Researcher: A lone loop arginine stands out in this site, which is otherwise built mostly from strands. The target is U6 snRNA-associated Sm-like protein LSm3, and the binder is an antibody Fv, numbered sequentially along each chain.

Target: MSVSEPLNMIKLCLDEKVYVKLRGAREIVGKLHAYDNHCNLVLGDAVETISTVDENNELKTQTKDRPMVYLRGDSVILVANASQ

Starting binder: VH: DVQLQESGPSLVKPSQTLSLTCSVTGDSSSAFIPSWIRKFPGNRLEYMGYVFDEENTDYNPSLKSRISITRDTSKNQYYLDLNSVTTEDTATYYCANIAGDYWGQGTLVTVSA VL: DIVLTQSPATLSVTPGNSVSLSCRASQSVDDDLHWYQQKSHESPRLLIKAASTLVSGIPSRFSGSGSGTDFTLSINSVETEDFGMYFCQQDYTLPLTFGGGTKLEIK

A model of the two together, with the target as the first chain:
């Protein structure tokens, strides 16, 4: 991830909803409360979507409410504005 | 390179407010999310909270009614205020970034009558 | 809060031998588990991040493994400078929490 471009977009999203794609088939949407130069993030009122494959080879998705989460920047693949 | 240093009193009386300062030198203070962590006698570590700005701060629920963490970007400092201390607040207090790769040297604060 | 339980509380070891330290989480923390070393009169030092990623400048005799709820820090051929406390820490959710620590002492 380019530090200059993602950081500029992340700064504009402070206090807004963001979509975060993480390594390992995880996605999180939440309100951006904090960030740093390494794309470490704190999200509030977050909803995590986790995709798994069951014993019948069917894709299952589960959601989990996470009131306050810390995300390490080295686990972040993509950050996008989700306020729209 | 970022350096952190705690300062403040080493002795505080019960019921008073414990006030500490973390001074940040080196790279810009925007290089991390500031936090406070303390270590009790017996080697238990406790995250106290972080500060990003006035509207974006988080505190450990165990401390929420007594704690305030603030920052002054013009001075490259951030602060801990812990109200109504008791002897159970005796600990070594560290300033650190939330990611855990920068730590101050720590300051022992004793709460005693 | 996510509780991290470290075992054993104390390990006595002769330098040159290898050890493993355990950290167990009260719920899955994925790989958001980190290991710190703290020697006497020093600040904590990050050794391993994200369960298994060795931090730059940390000797290769340190390694981490595990995911979910069960994590291990391994030290191959312990050196006298390795004496001290070892803590695991999760940052899967706030508040951040630490394990109770394992004291590594020279036998």
């Amino acid at each position: 991830m380019s530090v200059s471009e993602p950081l500029n977009m992340i700064k504009l999203c402070l206090d807004e909803k963001v979509y975060v794609k993480l390594r390992g088939a995880r996605e999180i949407v939440g309100k951006l409360h904090a960030y740093d130069n390494h794309c470490n993030l704190v999200l509030g009122d977050a909803v995590e979507t986790i995709s798994t494959v069951d014993e019948n080879n069917e894709l299952k998705t589960q959601t989990k409410d996470r009131p306050m989460v810390y995300l390490r920047g080295d686990s972040v693949i993509l950050v996008a504005n989700a306020s729209q | 390179d970022v350096q952190l240093q705690e300062s403040g009193p080493s002795l505080v009386k019960p019921s008073q407010t414990l006030s500490l300062t973390c001074s940040v030198t080196g790279d810009s203070s925007s290089a991390f999310i500031p936090s406070w962590i303390r270590k009790f006698p017996g080697n238990r570590l406790e995250y106290m909270g972080y500060v990003f700005d006035e509207e974006n701060t988080d505190y450990n629920p165990s401390l929420k009614s007594r704690i305030s963490i603030t920052r002054d970007t013009s001075k490259n400092q951030y602060y801990l205020d812990l109200n109504s201390v008791t002897t159970e607040d005796t600990a070594t207090y560290y300033c650190a970034n939330i990611a855990g790769d920068y730590w101050g040297q720590g300051t022992l604060v004793t709460v005693s009558a | 809060d996510i509780v991290l339980t470290q075992s054993p509380a104390t390990l006595s070891v002769t330098p040159g031998n290898s050890v493993s330290l355990s950290c167990r989480a009260s719920q899955s923390v994925d790989d958001d588990l980190h290991w710190y070393q703290q020697k006497s009169h020093e600040s904590p030092r990050l050794l391993i991040k994200a369960a298994s990623t060795l931090v730059s400048g940390i000797p290769s005799r340190f390694s981490g493994s595990g995911s979910g709820t069960d994590f291990t820090l391994s030290i191959n051929s312990v050196e006298t400078e390795d004496f001290g406390m070892y803590f695991c820490q999760q940052d899967y959710t706030l508040p951040l929490t630490f394990g109770g620590g394992t004291k590594l002492e020279i036998k």

Modeller: Every structure and binding outcome here is a prediction, with no experimental measurement behind it. I call binder residues heavy or light. At the start, the heavy chain covers target L14, A34 and Y35, while the light chain meets target R66, M68, Y70 and that arginine, R72.

Researcher: Light L94, in CDR-L3, rests on target M68 and shares a backbone hydrogen bond with it. Evaluate L94→F: better binder, worse, or equivalent?

Modeller: A better binder, as predicted, so this candidate becomes the parent sequence. The ring reaches target V42, M68, V69 and Y70. Broader hydrophobic contact probably outweighs the losses, which include that backbone bond and the salt bridge from light D30 to target R26.

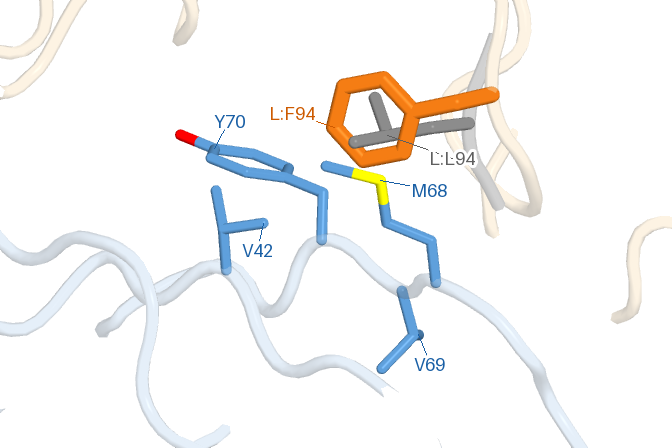
Light L94→F beside target V42, M68, V69 and Y70, with the old side chain gray, the new one orange and target residues blue. In every panel, a dashed line is a polar contact in that particular model; some don't hold up in repeat predictions, and the text doesn't count them.

Researcher: Nearby light L96 has no lasting contact with the target. True or false: L96→F weakens binding.

Modeller: True, predicted binding is far weaker. No reliable bound arrangement emerges, so contacts cannot explain it. The ring may crowd the junction of the heavy and light chains, where this position usually lies.

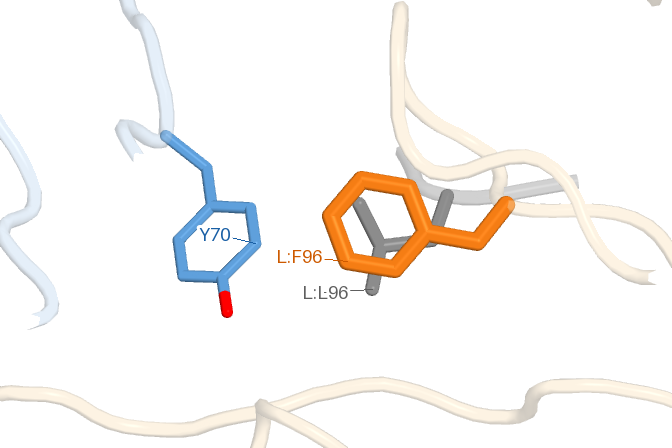
Light L96→F with target Y70.

Researcher: Heavy F52, in CDR-H2, lies against target L14, A34 and Y35. Would I regret ordering F52→W?

Modeller: Probably; modelled binding gets much worse, and the binder cannot be placed with confidence. Tryptophan may be too bulky for this patch.

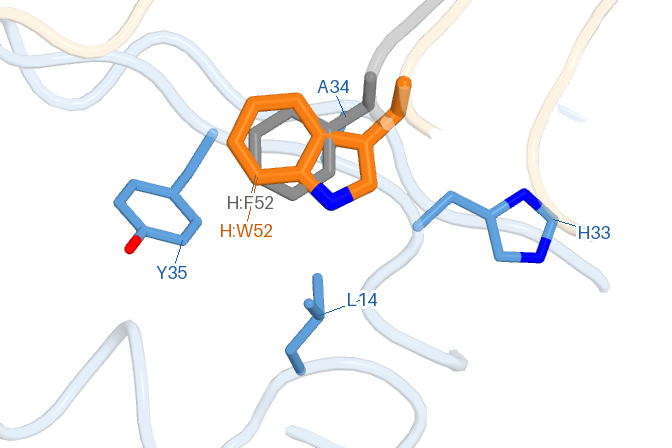
Heavy F52→W with target L14, H33, A34 and Y35.

Researcher: Take heavy I33→V, D53→H and D58→Y with light F94→S. Heavy I33, in CDR-H1, touches target A34 and Y35; in CDR-H2, D53 grazes target L14 and D58 meets target M68. Light F94 covers the patch around that methionine. What happens to affinity?

Modeller: Predicted affinity falls sharply, with no dependable pose. Shrinking heavy I33 and light F94 plausibly removes hydrophobic contact, but no single replacement can be blamed.

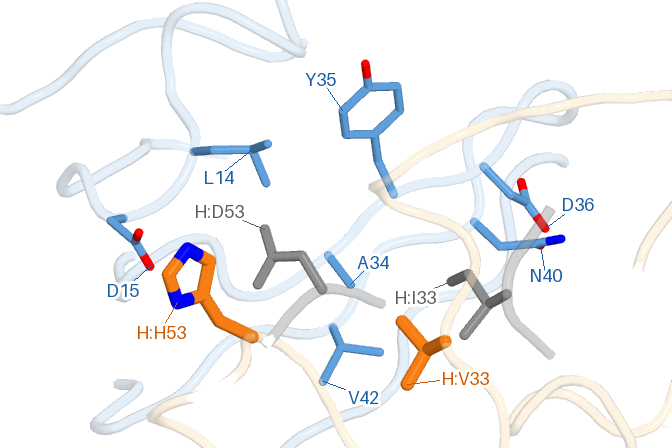
Heavy I33→V and D53→H with target L14, D15, A34 and Y35.

Researcher: Light H34, in CDR-L1, lies against target R72 and hydrogen-bonds to it. How does H34→Q affect the thermodynamic favourability of binding?

Modeller: It goes up in the prediction, and Q34 joins the parent sequence. Glutamine keeps both interactions, while heavy S30 gains a hydrogen bond to target N37. A flexible amide may suit the arginine better, though the local contacts do not explain the gain.

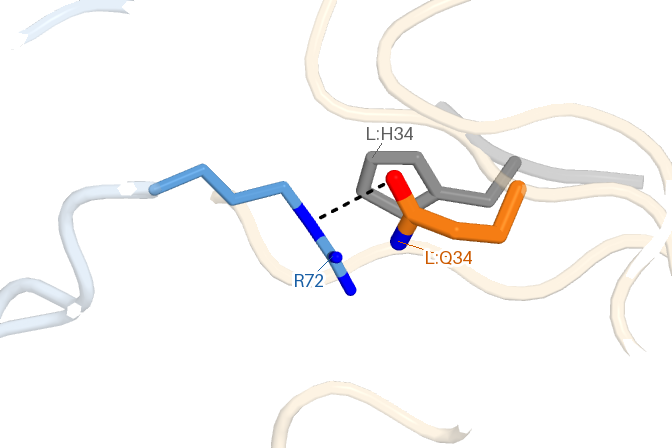
Light H34→Q with target R72.

Researcher: Heavy A31, in CDR-H1, touches target Y35 and D36 and bonds backbone to backbone with target N37. Is A31→D better, worse, or equivalent?

Modeller: Equivalent in computed binding, so alanine stays. Aspartate only brushes target D36 and N37, which suggests that alanine's contacts are dispensable.

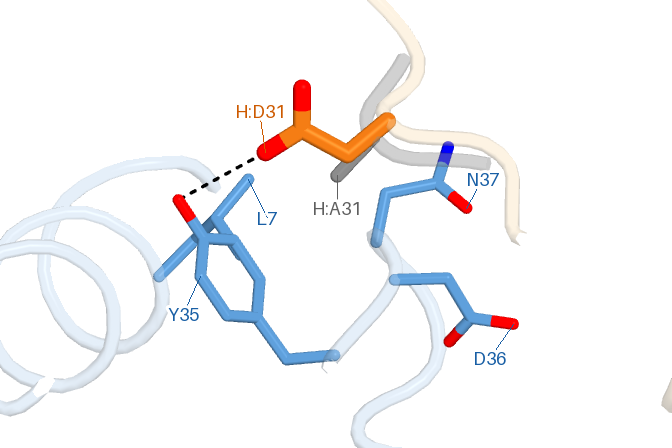
Heavy A31→D with target L7, Y35, D36 and N37.

Researcher: Consider heavy A31→S and F52→H with light V29→I and Q34→H. Heavy A31 meets target Y35 through N37, heavy F52 covers the target's L14 patch, light V29 has no steady partner, and light Q34 holds target R72. True or false: this candidate binds more weakly.

Modeller: True, it is expected to be weaker. Both histidines keep their predecessors' contacts, but serine retains only the backbone bond, and heavy S30 loses its bond to target N37. Undoing the favourable glutamine probably contributes, as may a more polar ring at heavy 52.

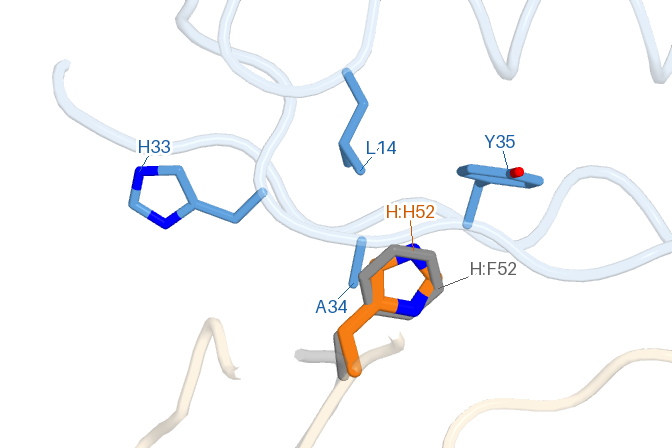
Heavy F52→H with target L14, H33, A34 and Y35.

Researcher: Heavy S30, in CDR-H1, sits against target N37 and hydrogen-bonds to it. Is S30→R an order I'd regret?

Modeller: Probably; predicted binding gets far worse. Arginine hardly reaches target N37, and the binder shifts, with heavy F52 leaving target L14 for V42 and M68. The long, charged side chain seems not to fit where serine does.

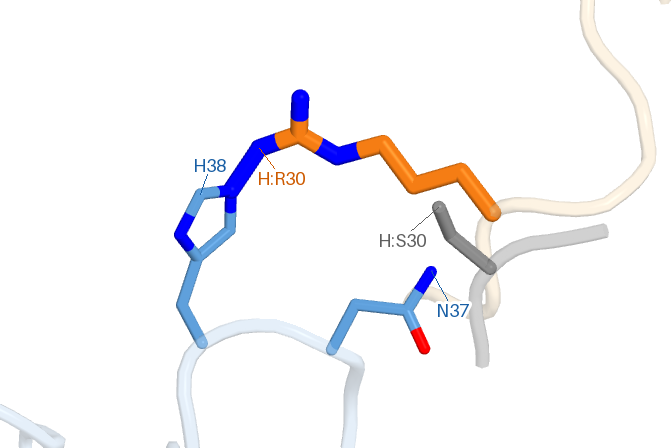
Heavy S30→R with target N37 and H38.

Researcher: Now combine heavy F32→H and F52→H with light Q34→E and F94→W. Heavy F32 skims target Y35 and D36; the others engage the target's L14 patch, R72 and M68 patch, respectively. What happens to affinity?

Modeller: Computed affinity falls steeply. Light E34 forms a salt bridge with target R72, and heavy H52 bonds to the backbone of target Y35, but light W94 keeps only target M68. Hydrogen bonds to target H33 and N37 also go. The new polar contacts apparently cannot offset the losses, though the replacements' effects are inseparable.

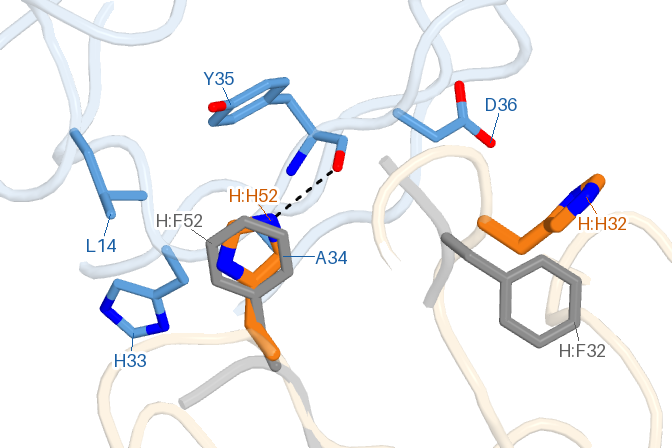
Heavy F52→H and F32→H with target L14, H33, A34, Y35 and D36.

Researcher: Another candidate has heavy F32→S, Y50→L and F52→S with light F94→Y. Heavy F32 grazes the target, heavy Y50 in CDR-H2 leans on target V42, and the other rings cover the two hydrophobic patches. How is the favourability of binding affected?

Modeller: It goes down greatly in the prediction, leaving no trustworthy pose. Removing three heavy-chain aromatics likely strips away packing surface, so light Y94 cannot be judged separately.

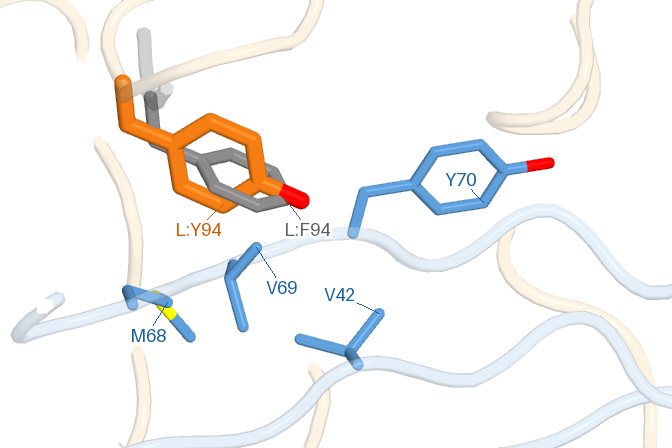
Light F94→Y with target V42, M68, V69 and Y70.

Researcher: Evaluate heavy A31→D, E55→R and N56→H with light D32→K. Heavy A31 meets target Y35 through N37. In CDR-H2, E55 has no stable contact, while N56 hydrogen-bonds to target D15 and H33. Light D32, in CDR-L1, brushes target R66. Better, worse, or equivalent?

Modeller: Better in predicted binding, and all four enter the parent sequence. Heavy D31 hydrogen-bonds to target N37. Heavy H56 keeps a bond to target D15 and lies against L14, D15 and H33 there, while light K32 bonds to the backbone of target Y70. Heavy R55 finds no steady partner, but may make its loop's charge more compatible with target D15. None earns sole credit, and heavy A31→D by itself is neutral.

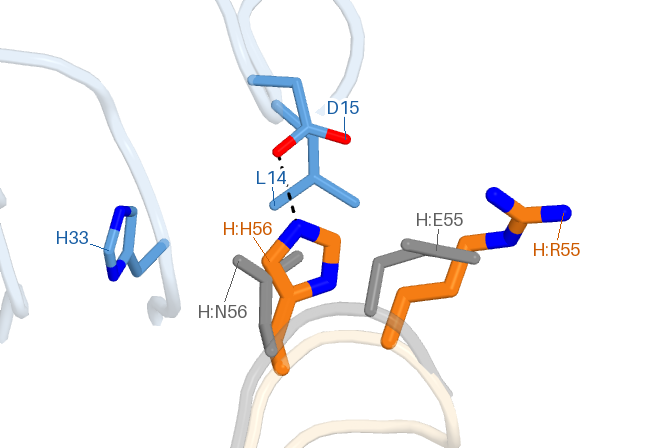
Heavy N56→H and E55→R with target L14, D15 and H33.

Researcher: Heavy A99, in CDR-H3, hydrogen-bonds through its backbone to target R72. True or false: A99→Y makes a weaker binder.

Modeller: True, much weaker as modelled. Tyrosine adds contacts with target N40, Y70, L71 and R72, plus bonds to the target backbone. However, light Q34 loses its bond to target R72, light D91 leaves target Y70, and light F94 leaves target V42. The ring probably wedges in at the light chain's expense.

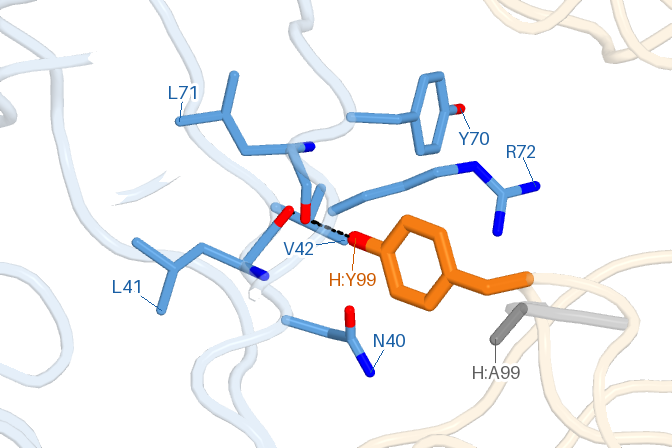
Heavy A99→Y with target N40, L41, V42, Y70, L71 and R72.

Researcher: In the current parent sequence, heavy S30 only grazes target N37. Would I regret S30→T?

Modeller: Not really; expected binding is about unchanged, and serine stays. Threonine makes the same glancing contact, so there seems to be room for its extra methyl group.

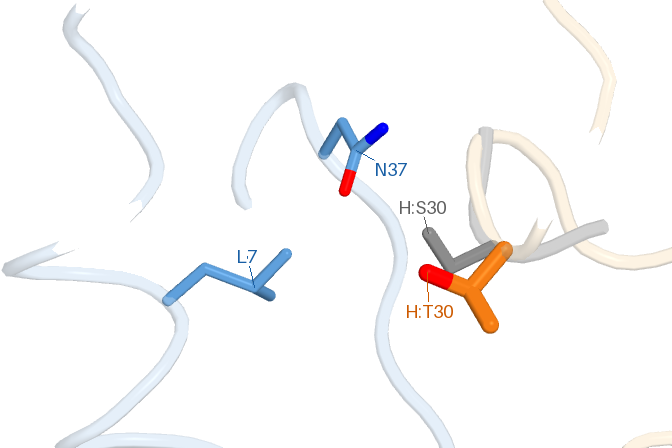
Heavy S30→T with target L7 and N37.

Researcher: Light D31, in CDR-L1, has no persistent target contact. What happens to affinity with D31→N?

Modeller: Predicted affinity holds steady, and the parent sequence is kept. Asparagine finds no partner either, so this charge probably matters little.

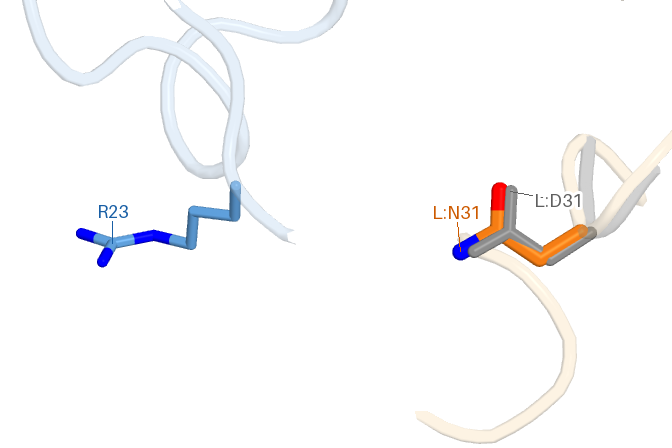
Light D31→N with target R23.

Researcher: Take heavy S30→Y, D31→S and A99→L with light Q34→R. Heavy S30 skims target N37 and heavy D31 bonds to it; heavy A99 and light Q34 both bond to target R72. How does thermodynamic favourability respond?

Modeller: It is computed to drop a long way, and the pose is uncertain. An arginine facing target R72 could repel it, and added bulk at heavy 30 and 99 could crowd the interface, but neither cause is isolated.

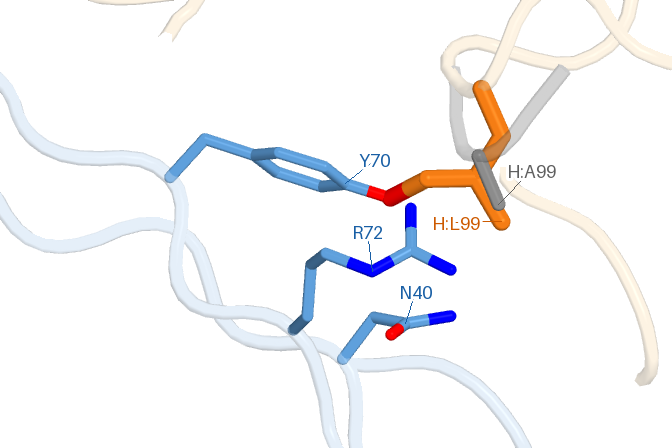
Heavy A99→L with target N40, Y70 and R72.

Researcher: Evaluate heavy S30→A, D31→A and Y50→R with light D30→Y. The first two sit by target N37, and heavy Y50 rests on target V42 and M68. Light D30, in CDR-L1, forms salt bridges with target R26 and K64, though near target E48. Better, worse, or equivalent?

Modeller: A far worse binder by prediction, with no convincing placement. Putting a charge against hydrophobic residues while removing salt bridges is a plausible combined cause.

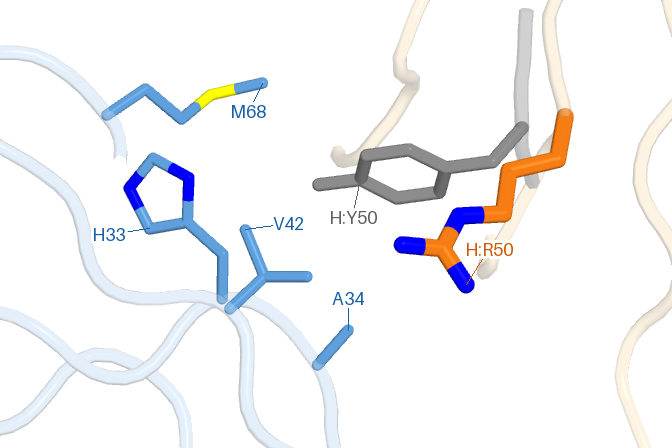
Heavy Y50→R, laid onto the parent sequence's pose, with target H33, A34, V42 and M68.

Researcher: Which design is best overall?

Modeller: The one carrying heavy A31→D, E55→R and N56→H with light D32→K, H34→Q and L94→F. It is predicted to bind far better than the start, with a confidently modelled interface.

Its sequence: VH: DVQLQESGPSLVKPSQTLSLTCSVTGDSSSDFIPSWIRKFPGNRLEYMGYVFDERHTDYNPSLKSRISITRDTSKNQYYLDLNSVTTEDTATYYCANIAGDYWGQGTLVTVSA VL: DIVLTQSPATLSVTPGNSVSLSCRASQSVDDKLQWYQQKSHESPRLLIKAASTLVSGIPSRFSGSGSGTDFTLSINSVETEDFGMYFCQQDYTFPLTFGGGTKLEIK

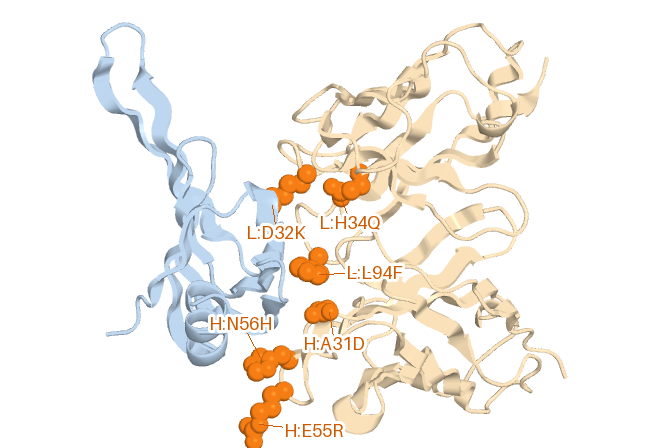
The whole final complex, with the target pale blue, the binder pale orange and side chains that differ from the start as orange spheres.

Researcher: What does this target want from a binder?

Modeller: The predictions favour well-sized hydrophobic side chains on two patches. Light F94 covers target V42, M68, V69 and Y70, helped by heavy Y50 and I98. Heavy F52 covers target L14, A34 and Y35, helped by heavy I33.

Around these, they favour matched polar partners. Target R72 takes a neutral amide at light 34, an acid at light 91 and the backbone of a small residue at heavy 99. Light D30 pairs with target R26 and K64, and light K49 with target D74. Hydrogen bonds from heavy D31, heavy H56 and light K32 complete the rim, although their benefit appears only as a group with heavy R55.

The predictions argue against extra bulk at heavy 52, heavy 99 and light 96, and against arginine at heavy 30. Less certainly, they also disfavour removing the interface aromatics or putting a charge at light 34. Added contacts appear worthwhile only when both hydrophobic patches stay covered and target R72 stays held.